# Tuning a minibinder against a SpoVT-AbrB domain protein

The target was a SpoVT-AbrB domain-containing protein from Bacillales. Its site combined a helix, neighbouring strands and loops, with hydrophobic side chains bordered by charged ones.

Target sequence: MKATGVTRKVDDLGRIVLPKELRRTLGIQIKDPIEIFVEKDKIILKKYSPVKACLITGEVSENNMEFGDGNIVLSPEGARILIDEIRNKAKENWV

Starting binder: SIVSYEEAYEELKKFLKKEVKEKAGDLSEEKIKAVEELADAILKILMEDLAEEKGSDEFSEEDIEELKKEIVAAVGIIKKLVA

Computed backbone of the complex, before any changes:
């Protein structure tokens, strides 16, 4: 955890301003959804990024791989299935 | 007659790019990028598996031709997945 040296006040409606420098650094844009977590005495804010499902197995996991800026998403199991299918198809073209 | 992993990969990557252009060139630029990136990742896995199976990081002409067949299959299957 790294200190920023920046503080902000909570206003009358419970709002707090996210410093511009942090928004730029973390890629947070206007209207971006923010996920809010509580850890003991801390509020943790994270840019909301939905985890995408594997194209083949439907699995949703942090271990999923992405290709073409998310146009293809594969779990490790989905990748093994794909590779097996490729090898089988390549054998069909022999003889 | 035999080449290093890096030399084989350079030849196979050129072949892969040609195959993507021929088979998937009608897709959007984003999907073409996805097909190429995934096919390239699979190629590396197949080359590493073959090298481990042989106990050698050298590739024969026969190895390269087999990998080219696998690239053709990979591009075709991946294109169908993103079409």
């Amino acid at each position: 955890m790294k200190a920023t040296g920046v503080t902000r006040k909570v206003d009358d409606l419970g709002r707090i301003v996210l410093p511009k420098e942090l928004r730029r650094t973390l890629g947070i844009q206007i209207k971006d959804p923010i996920e809010i977590f509580v850890e003991k005495d801390k509020i943790i804010l994270k840019k909301y990024s939905p985890v995408k499902a594997c194209l083949i197995t439907g699995e949703v996991s942090e271990n999923n791989m992405e290709f073409g800026d998310g146009n293809i998403v594969l779990s490790p199991e989905g990748a093994r299935i794909l590779i097996d299918e490729i090898r089988n198809k390549a054998k069909e073209n022999w003889v | 007659s035999i080449v290093s992993y890096e030399e084989a990969y350079e030849e196979l990557k050129k072949f892969l790019k040609k195959e993507v252009k021929e088979k998937a060139g009608d897709l959007s630029e984003e999907k073409i990028k996805a097909v190429e990136e995934l096919a390239d990742a699979i190629l590396k896995i197949l080359m590493e598996d073959l090298a481990e199976e042989k106990g050698s990081d050298e590739f024969s002409e026969e190895d390269i031709e087999e990998l080219k067949k696998e690239i053709v299959a990979a591009v075709g299957i991946i294109k169908k997945l993103v079409a």

All complexes were modelled, so both structures and binding outcomes are predictions, not measurements.

The 83-residue binder met the target through its helices 2 and 3. Helix 2 ran from the target's Gly68 loop, across Phe67 and Ile72, to Arg87, while helix 3 lay along the target's helix and reached Trp94. Every mutation was in the binder, and each mutant was compared with the baseline, the best design up to that point.

## The strand face

Next to the starting design, the V35I/A41L mutant was predicted to bind about equally well. In helix 2, Leu41 rested on the target's Phe67, which alanine had only grazed, while position 35 stayed marginal to the target's Ile72. The extra hydrophobic contact brought no evident benefit, and neither mutation was kept.

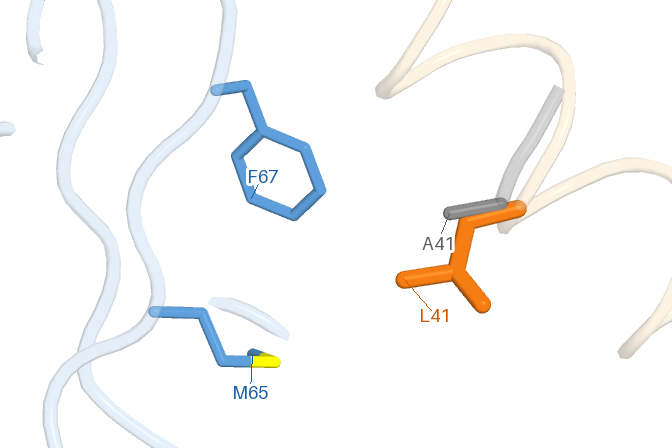
A41L beside the target's Met65 and Phe67, with the old side chain gray, the new one orange and target residues blue. Only one of the repeated predictions is pictured each time, with dashes for its possible hydrogen bonds; a bond that most other predictions lack is treated as absent in the text.

Predicted binding after A41Y/K69N improved, and this mutant became the baseline. Tyr41 covered the target's Met65 as well as Phe67, whereas Asn69 in helix 3 loosened the contact lysine had made with the target's Trp94. Aromatic rings pack well against methionine and phenylalanine, so tyrosine's wider reach seemed the likelier cause, though the mutations came together.

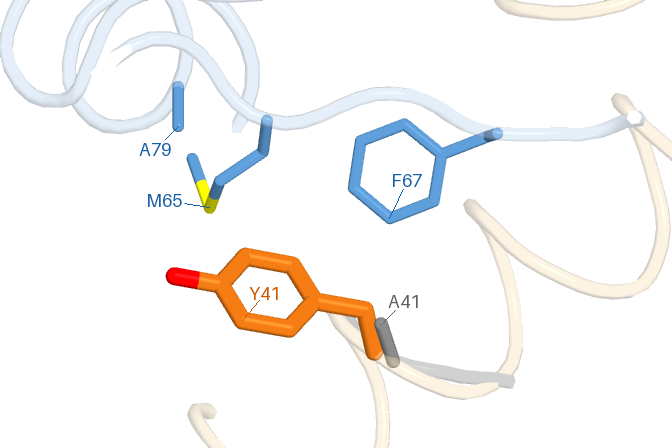
A41Y with the target's Met65, Phe67 and Ala79.

## The Gly68 loop and the Trp94 end

Our calculations indicated that A34K/E70P strongly disfavored complex formation, and it was discarded. Binder Ala34 had sat against the target's Ile72, and binder Glu70 against its Ala90, but the mutant could not be placed reliably. Either a long, charged lysine in a snug spot or a proline within helix 3 could have been responsible.

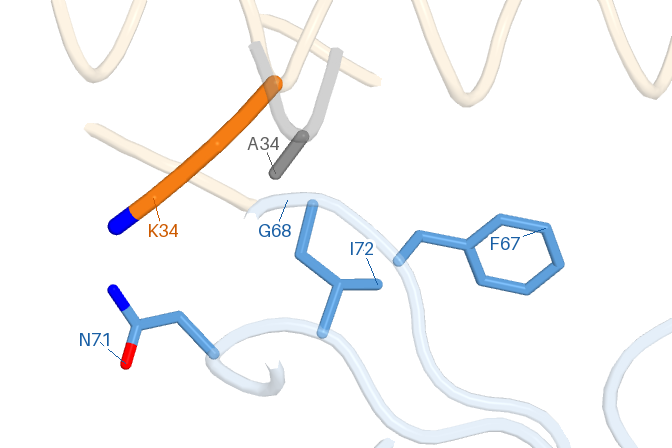
A34K with the target's Phe67, Gly68, Asn71 and Ile72.

The E66Q/N69K mutant was expected to bind as well as the baseline, which stayed in place. Both positions now merely brushed the target's Ala90, and Glu66's contact with the target's Trp94 was gone. Restoring lysine at no apparent cost supported Tyr41 as the source of the earlier gain.

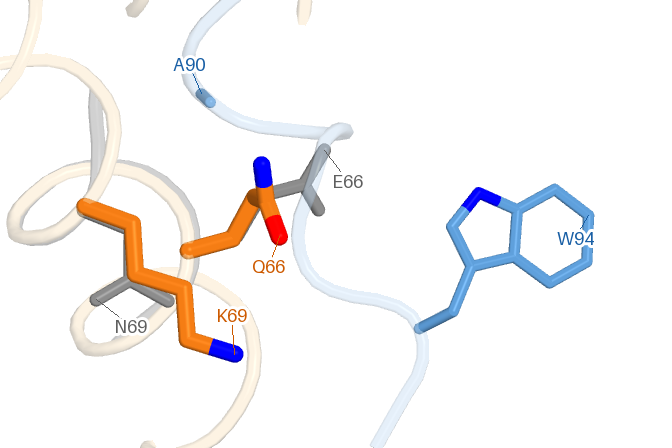
N69K and E66Q with the target's Ala90 and Trp94.

Computed binding after E29P/E70Q was essentially unchanged, so the baseline stood. Binder position 29 made no lasting contact before or after. Gln70 traded glutamate's packing on the target's Ala90 for glancing contacts with Ile86, Arg87 and Ala90, suggesting that the negative charge was dispensable.

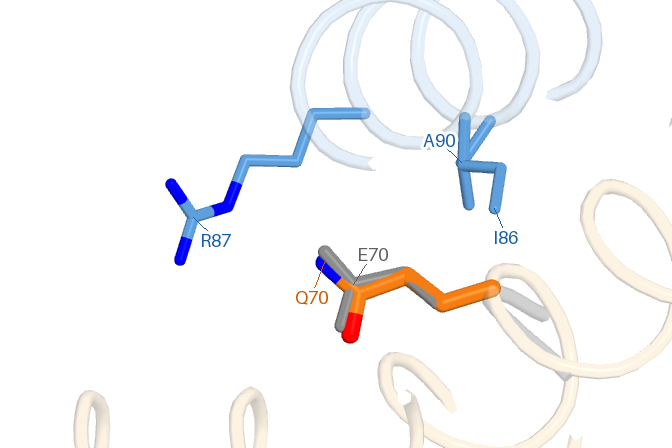
E70Q with the target's Ile86, Arg87 and Ala90.

The calculations weighed heavily against E30A/A34I, which was dropped. Ala30 lost glutamate's faint contacts with the target's Gly68 and Asn71. Ile34 pressed on the target's Gly68 as well as Ile72, but the binder's Lys33, Glu37 and Leu38 stopped packing on Gly68, Phe67 and Ile72, respectively. The branched side chain probably wedged the surfaces apart.

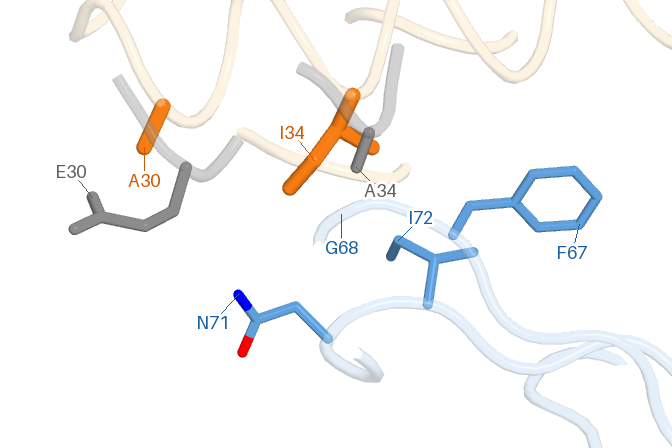
A34I and E30A with the target's Phe67, Gly68, Asn71 and Ile72.

## The loop edge and hydrophobic centre

Against the baseline, K33S/I78W was predicted to bind far worse and was rejected. Ser33 gave up lysine's salt bridge to the target's Asp69 and most of its contact with Gly68. In helix 3, Trp78 lay against the target's Leu82 and Ile86, where isoleucine had been peripheral, and binder Ile42 lost both partners. The missing charge pair, crowding by tryptophan, or both could explain the drop.

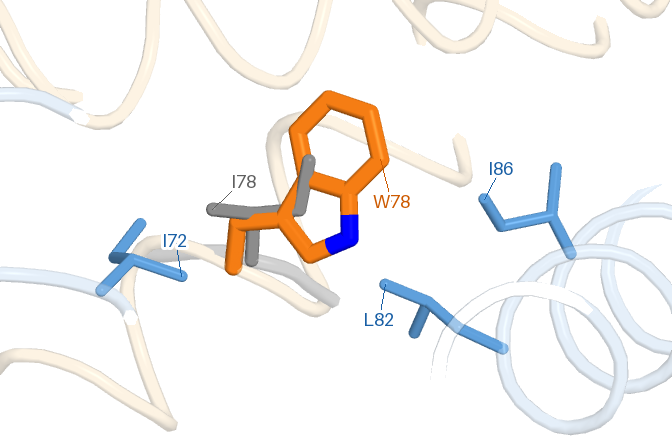
I78W with the target's Ile72, Leu82 and Ile86.

Modelled binding after E30L/E66A remained about level, and neither mutation was retained. Leu30 leaned on the target's Asp69, a poor chemical match for a hydrocarbon, while Ala66 no longer reached the target's Trp94. Neither original glutamate appeared essential.

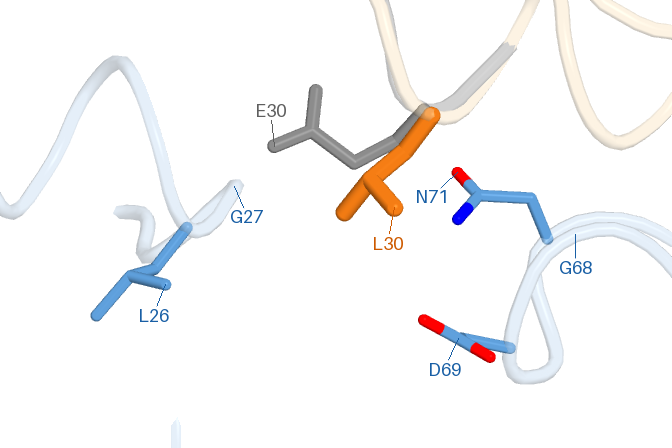
E30L, with the old binder overlaid on the new pose, near the target's Gly68, Asp69 and Asn71.

Our calculations indicated that A34M/N69Y disfavored the complex, so it was set aside. Met34 added the target's Asn71 to its Ile72 contact, Tyr69 settled on the target's Asn93 and Trp94, and binder Ala73 gained the target's Ile86. Yet binder Lys33 and Glu37 again lost their packing on Gly68 and Phe67, hinting that bulk at position 34 displaced its neighbours.

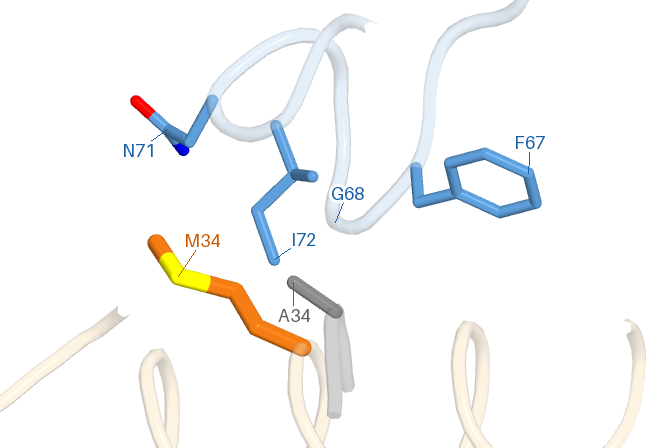
A34M with the target's Phe67, Gly68, Asn71 and Ile72.

The E30A/N69D mutant matched the baseline in predicted binding and did not replace it. Asp69 of the binder formed a hydrogen bond to the target's Trp94, with no net benefit, and Ala30 still skimmed the target's Gly68 and Asn71. Tolerance of E30A here pointed to A34I as the problem in their earlier pairing.

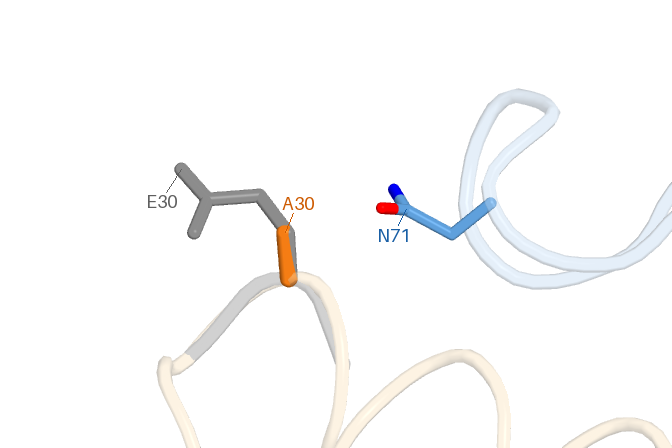
E30A, with the old binder overlaid on the new pose, beside the target's Asn71.

Predicted binding after L38F/Y41M fell sharply, and the baseline was kept. Phe38 met the same target residues as leucine had: Phe67, Ile72, Leu74 and Leu82. Met41 held the target's Phe67 but lost Met65, and the target's Leu82 switched from binder Ile42 to Leu81. Losing tyrosine's reach and overfilling the centre were both plausible causes.

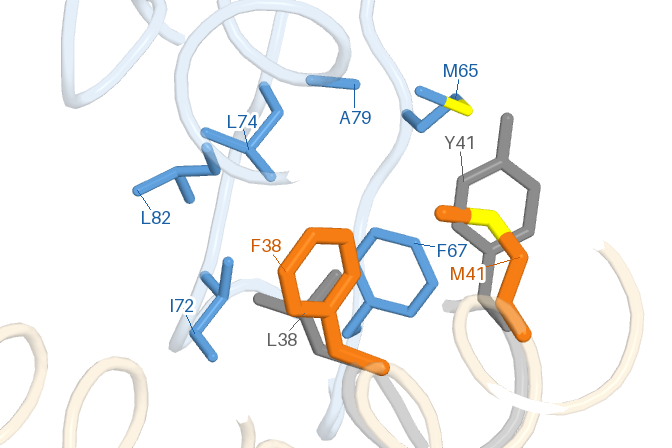
L38F and Y41M with the target's Met65, Phe67, Ile72, Leu74 and Leu82.

## The target helix and adjoining strands

Our calculations indicated that I45Q/A83Q favored complex formation, making this mutant the baseline. In helix 2, Gln45 packed on the target's Ile83 as isoleucine had, while the binder's terminal Gln83 stayed clear of the target. Elsewhere, binder Glu53 gained a salt bridge to the target's Arg87, and binder Asn69 and Leu81 settled against Trp94 and Leu82. Glutamine may have suited the arginine-lined edge, but the mutated residues' own contacts did not explain the gain.

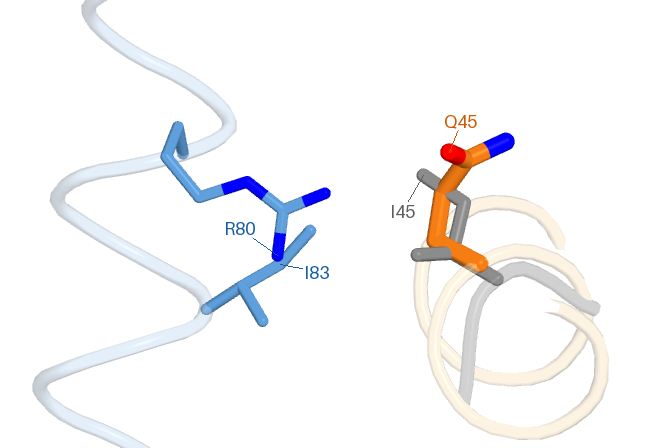
I45Q with the target's Arg80 and Ile83.

Next to this baseline, L38A/I78L was expected to bind equally well and was not adopted. Ala38 retained the target's Phe67 and Ile72 but lost Leu74 and Leu82, while Leu78 remained peripheral. Binder Ala34 and Val82 picked up the target's Asn71, so a small shift may have compensated.

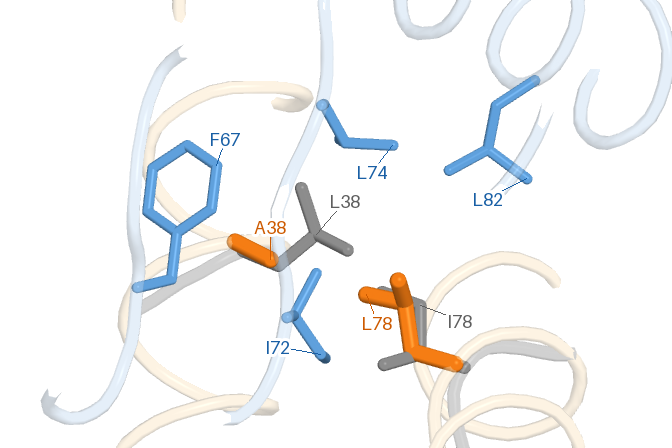
L38A and I78L with the target's Phe67, Ile72, Leu74 and Leu82.

Computed binding after L38A/I42L also held steady, leaving the baseline in place. Ala38 shed the same contacts. Leu42 kept the target's Leu82 and Ile83 but exchanged Ile86 for Ala79, and binder Glu70 took up Ile86. The centre seemed to tolerate smaller or reshaped aliphatic side chains.

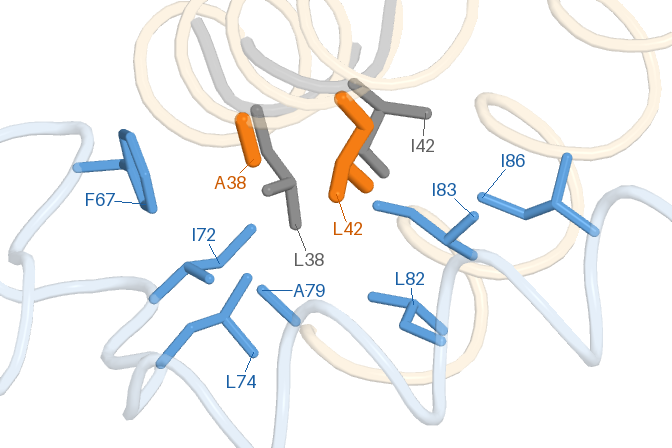
I42L and L38A with the target's Phe67, Ile72, Leu74, Ala79, Leu82, Ile83 and Ile86.

In the calculations, A34L/A74F strongly disfavored the complex and was rejected. Leu34 spread onto the target's Phe67 and Gly68, while Phe74 met the target's Ile86 just as alanine had. Binder Tyr41 gained the target's Ala79, but binder Lys33 lost Gly68 and its Asp69 salt bridge, and Glu37 lost Phe67. This resembled the earlier crowding at position 34, although Phe74 may have contributed.

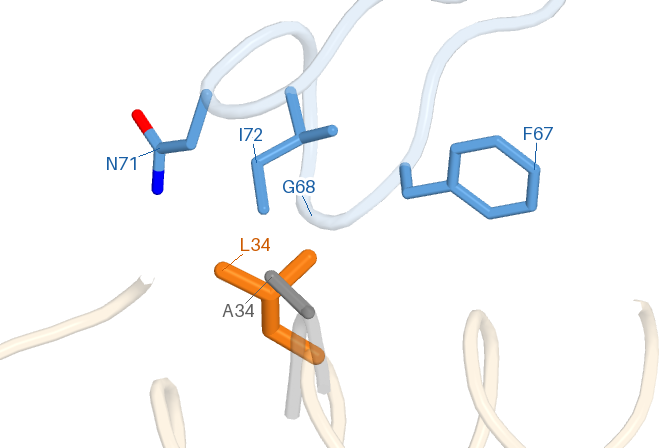
A34L with the target's Phe67, Gly68, Asn71 and Ile72.

## The rims of the site

The A34G/E37F mutant was predicted to bind worse than the baseline and went no further. Gly34 only grazed the target's Phe67, Gly68 and Ile72. Phe37 packed on Phe67 but could not make glutamate's hydrogen bond to the Gly68 backbone, and binder Leu38 lost the target's Leu82. Besides that missing bond, glycine's loose fit and low helix propensity could have hurt.

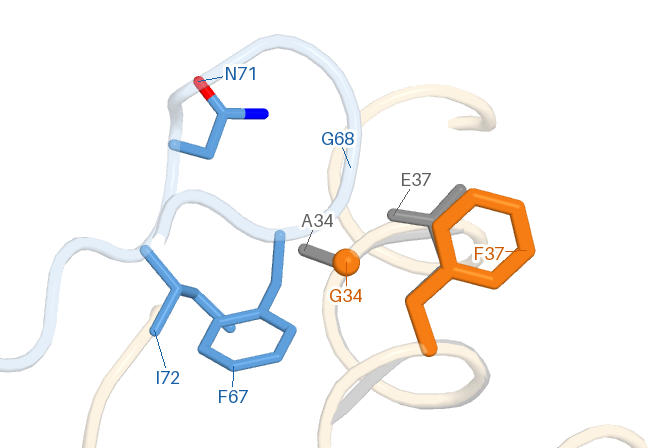
A34G and E37F with the target's Phe67, Gly68, Asn71 and Ile72.

Modelled binding after L46A/N69K was about the same, so neither was carried forward. Lys69 stayed on the target's Trp94, while Ala46 largely withdrew from its Arg87. The salt bridges from binder Asp49 and Glu53 to the target's Arg80 and Arg87 disappeared, suggesting that these pairs contributed little.

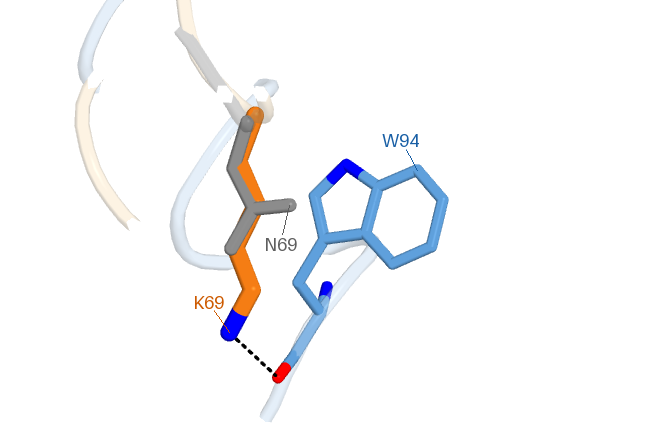
N69K beside the target's Trp94.

Our calculations indicated that E30S/V72I was neutral toward complex formation, and the baseline remained. Ser30 replaced glutamate's faint contacts with a hydrogen bond to the target's Asn71, binder position 72 stayed off the interface, and binder Asn69 slipped from the target's Trp94. A hydrogen bond at the rim competes with water, which may explain the lack of gain.

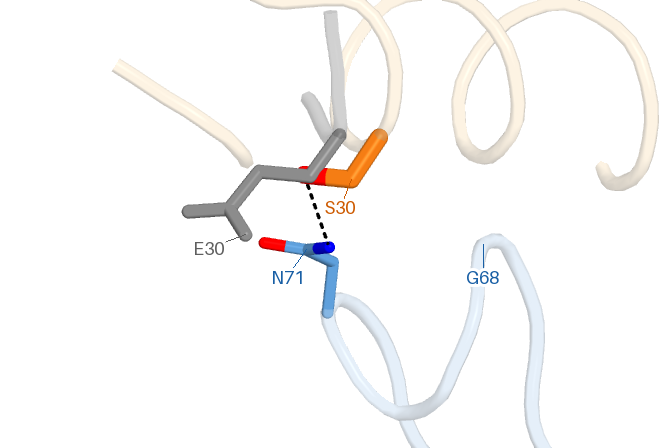
E30S with the target's Gly68 and Asn71.

## The interface as a whole

The best design carried A41Y, I45Q, K69N and A83Q. It had a confidently modelled interface and was predicted to bind far better than the starting design.

Final binder: SIVSYEEAYEELKKFLKKEVKEKAGDLSEEKIKAVEELADYILKQLMEDLAEEKGSDEFSEEDIEELKNEIVAAVGIIKKLVQ

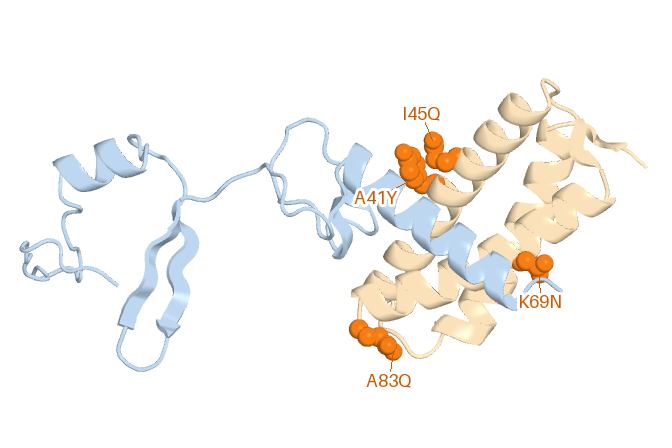
The final complex, with the target pale blue, the binder pale orange and side chains differing from the start as orange spheres.

The predictions favored a hydrophobic centre, with aliphatic side chains at binder positions 38 and 42 and a tyrosine at 41 spanning the target's Met65 and Phe67. In helix 3, the binder's Ala73, Ala74, Ile77, Leu81 and Val82 completed the contact surface, though most went untested. Glutamine at 45 was favored together with Gln83, while binder positions 30, 66 and 69 appeared permissive.

At the target's Gly68 loop, the predictions favored alanine at binder position 34, flanked by Lys33 for the salt bridge and Glu37 for the backbone hydrogen bond. Every mutant that replaced Ala34 fared worse, though each carried a second mutation. With the same caveat, the models argued against large aromatics at binder positions 38, 74 and 78 and proline at 70. Above all, they discouraged adding bulk that gained contacts for one side chain at its neighbours' expense.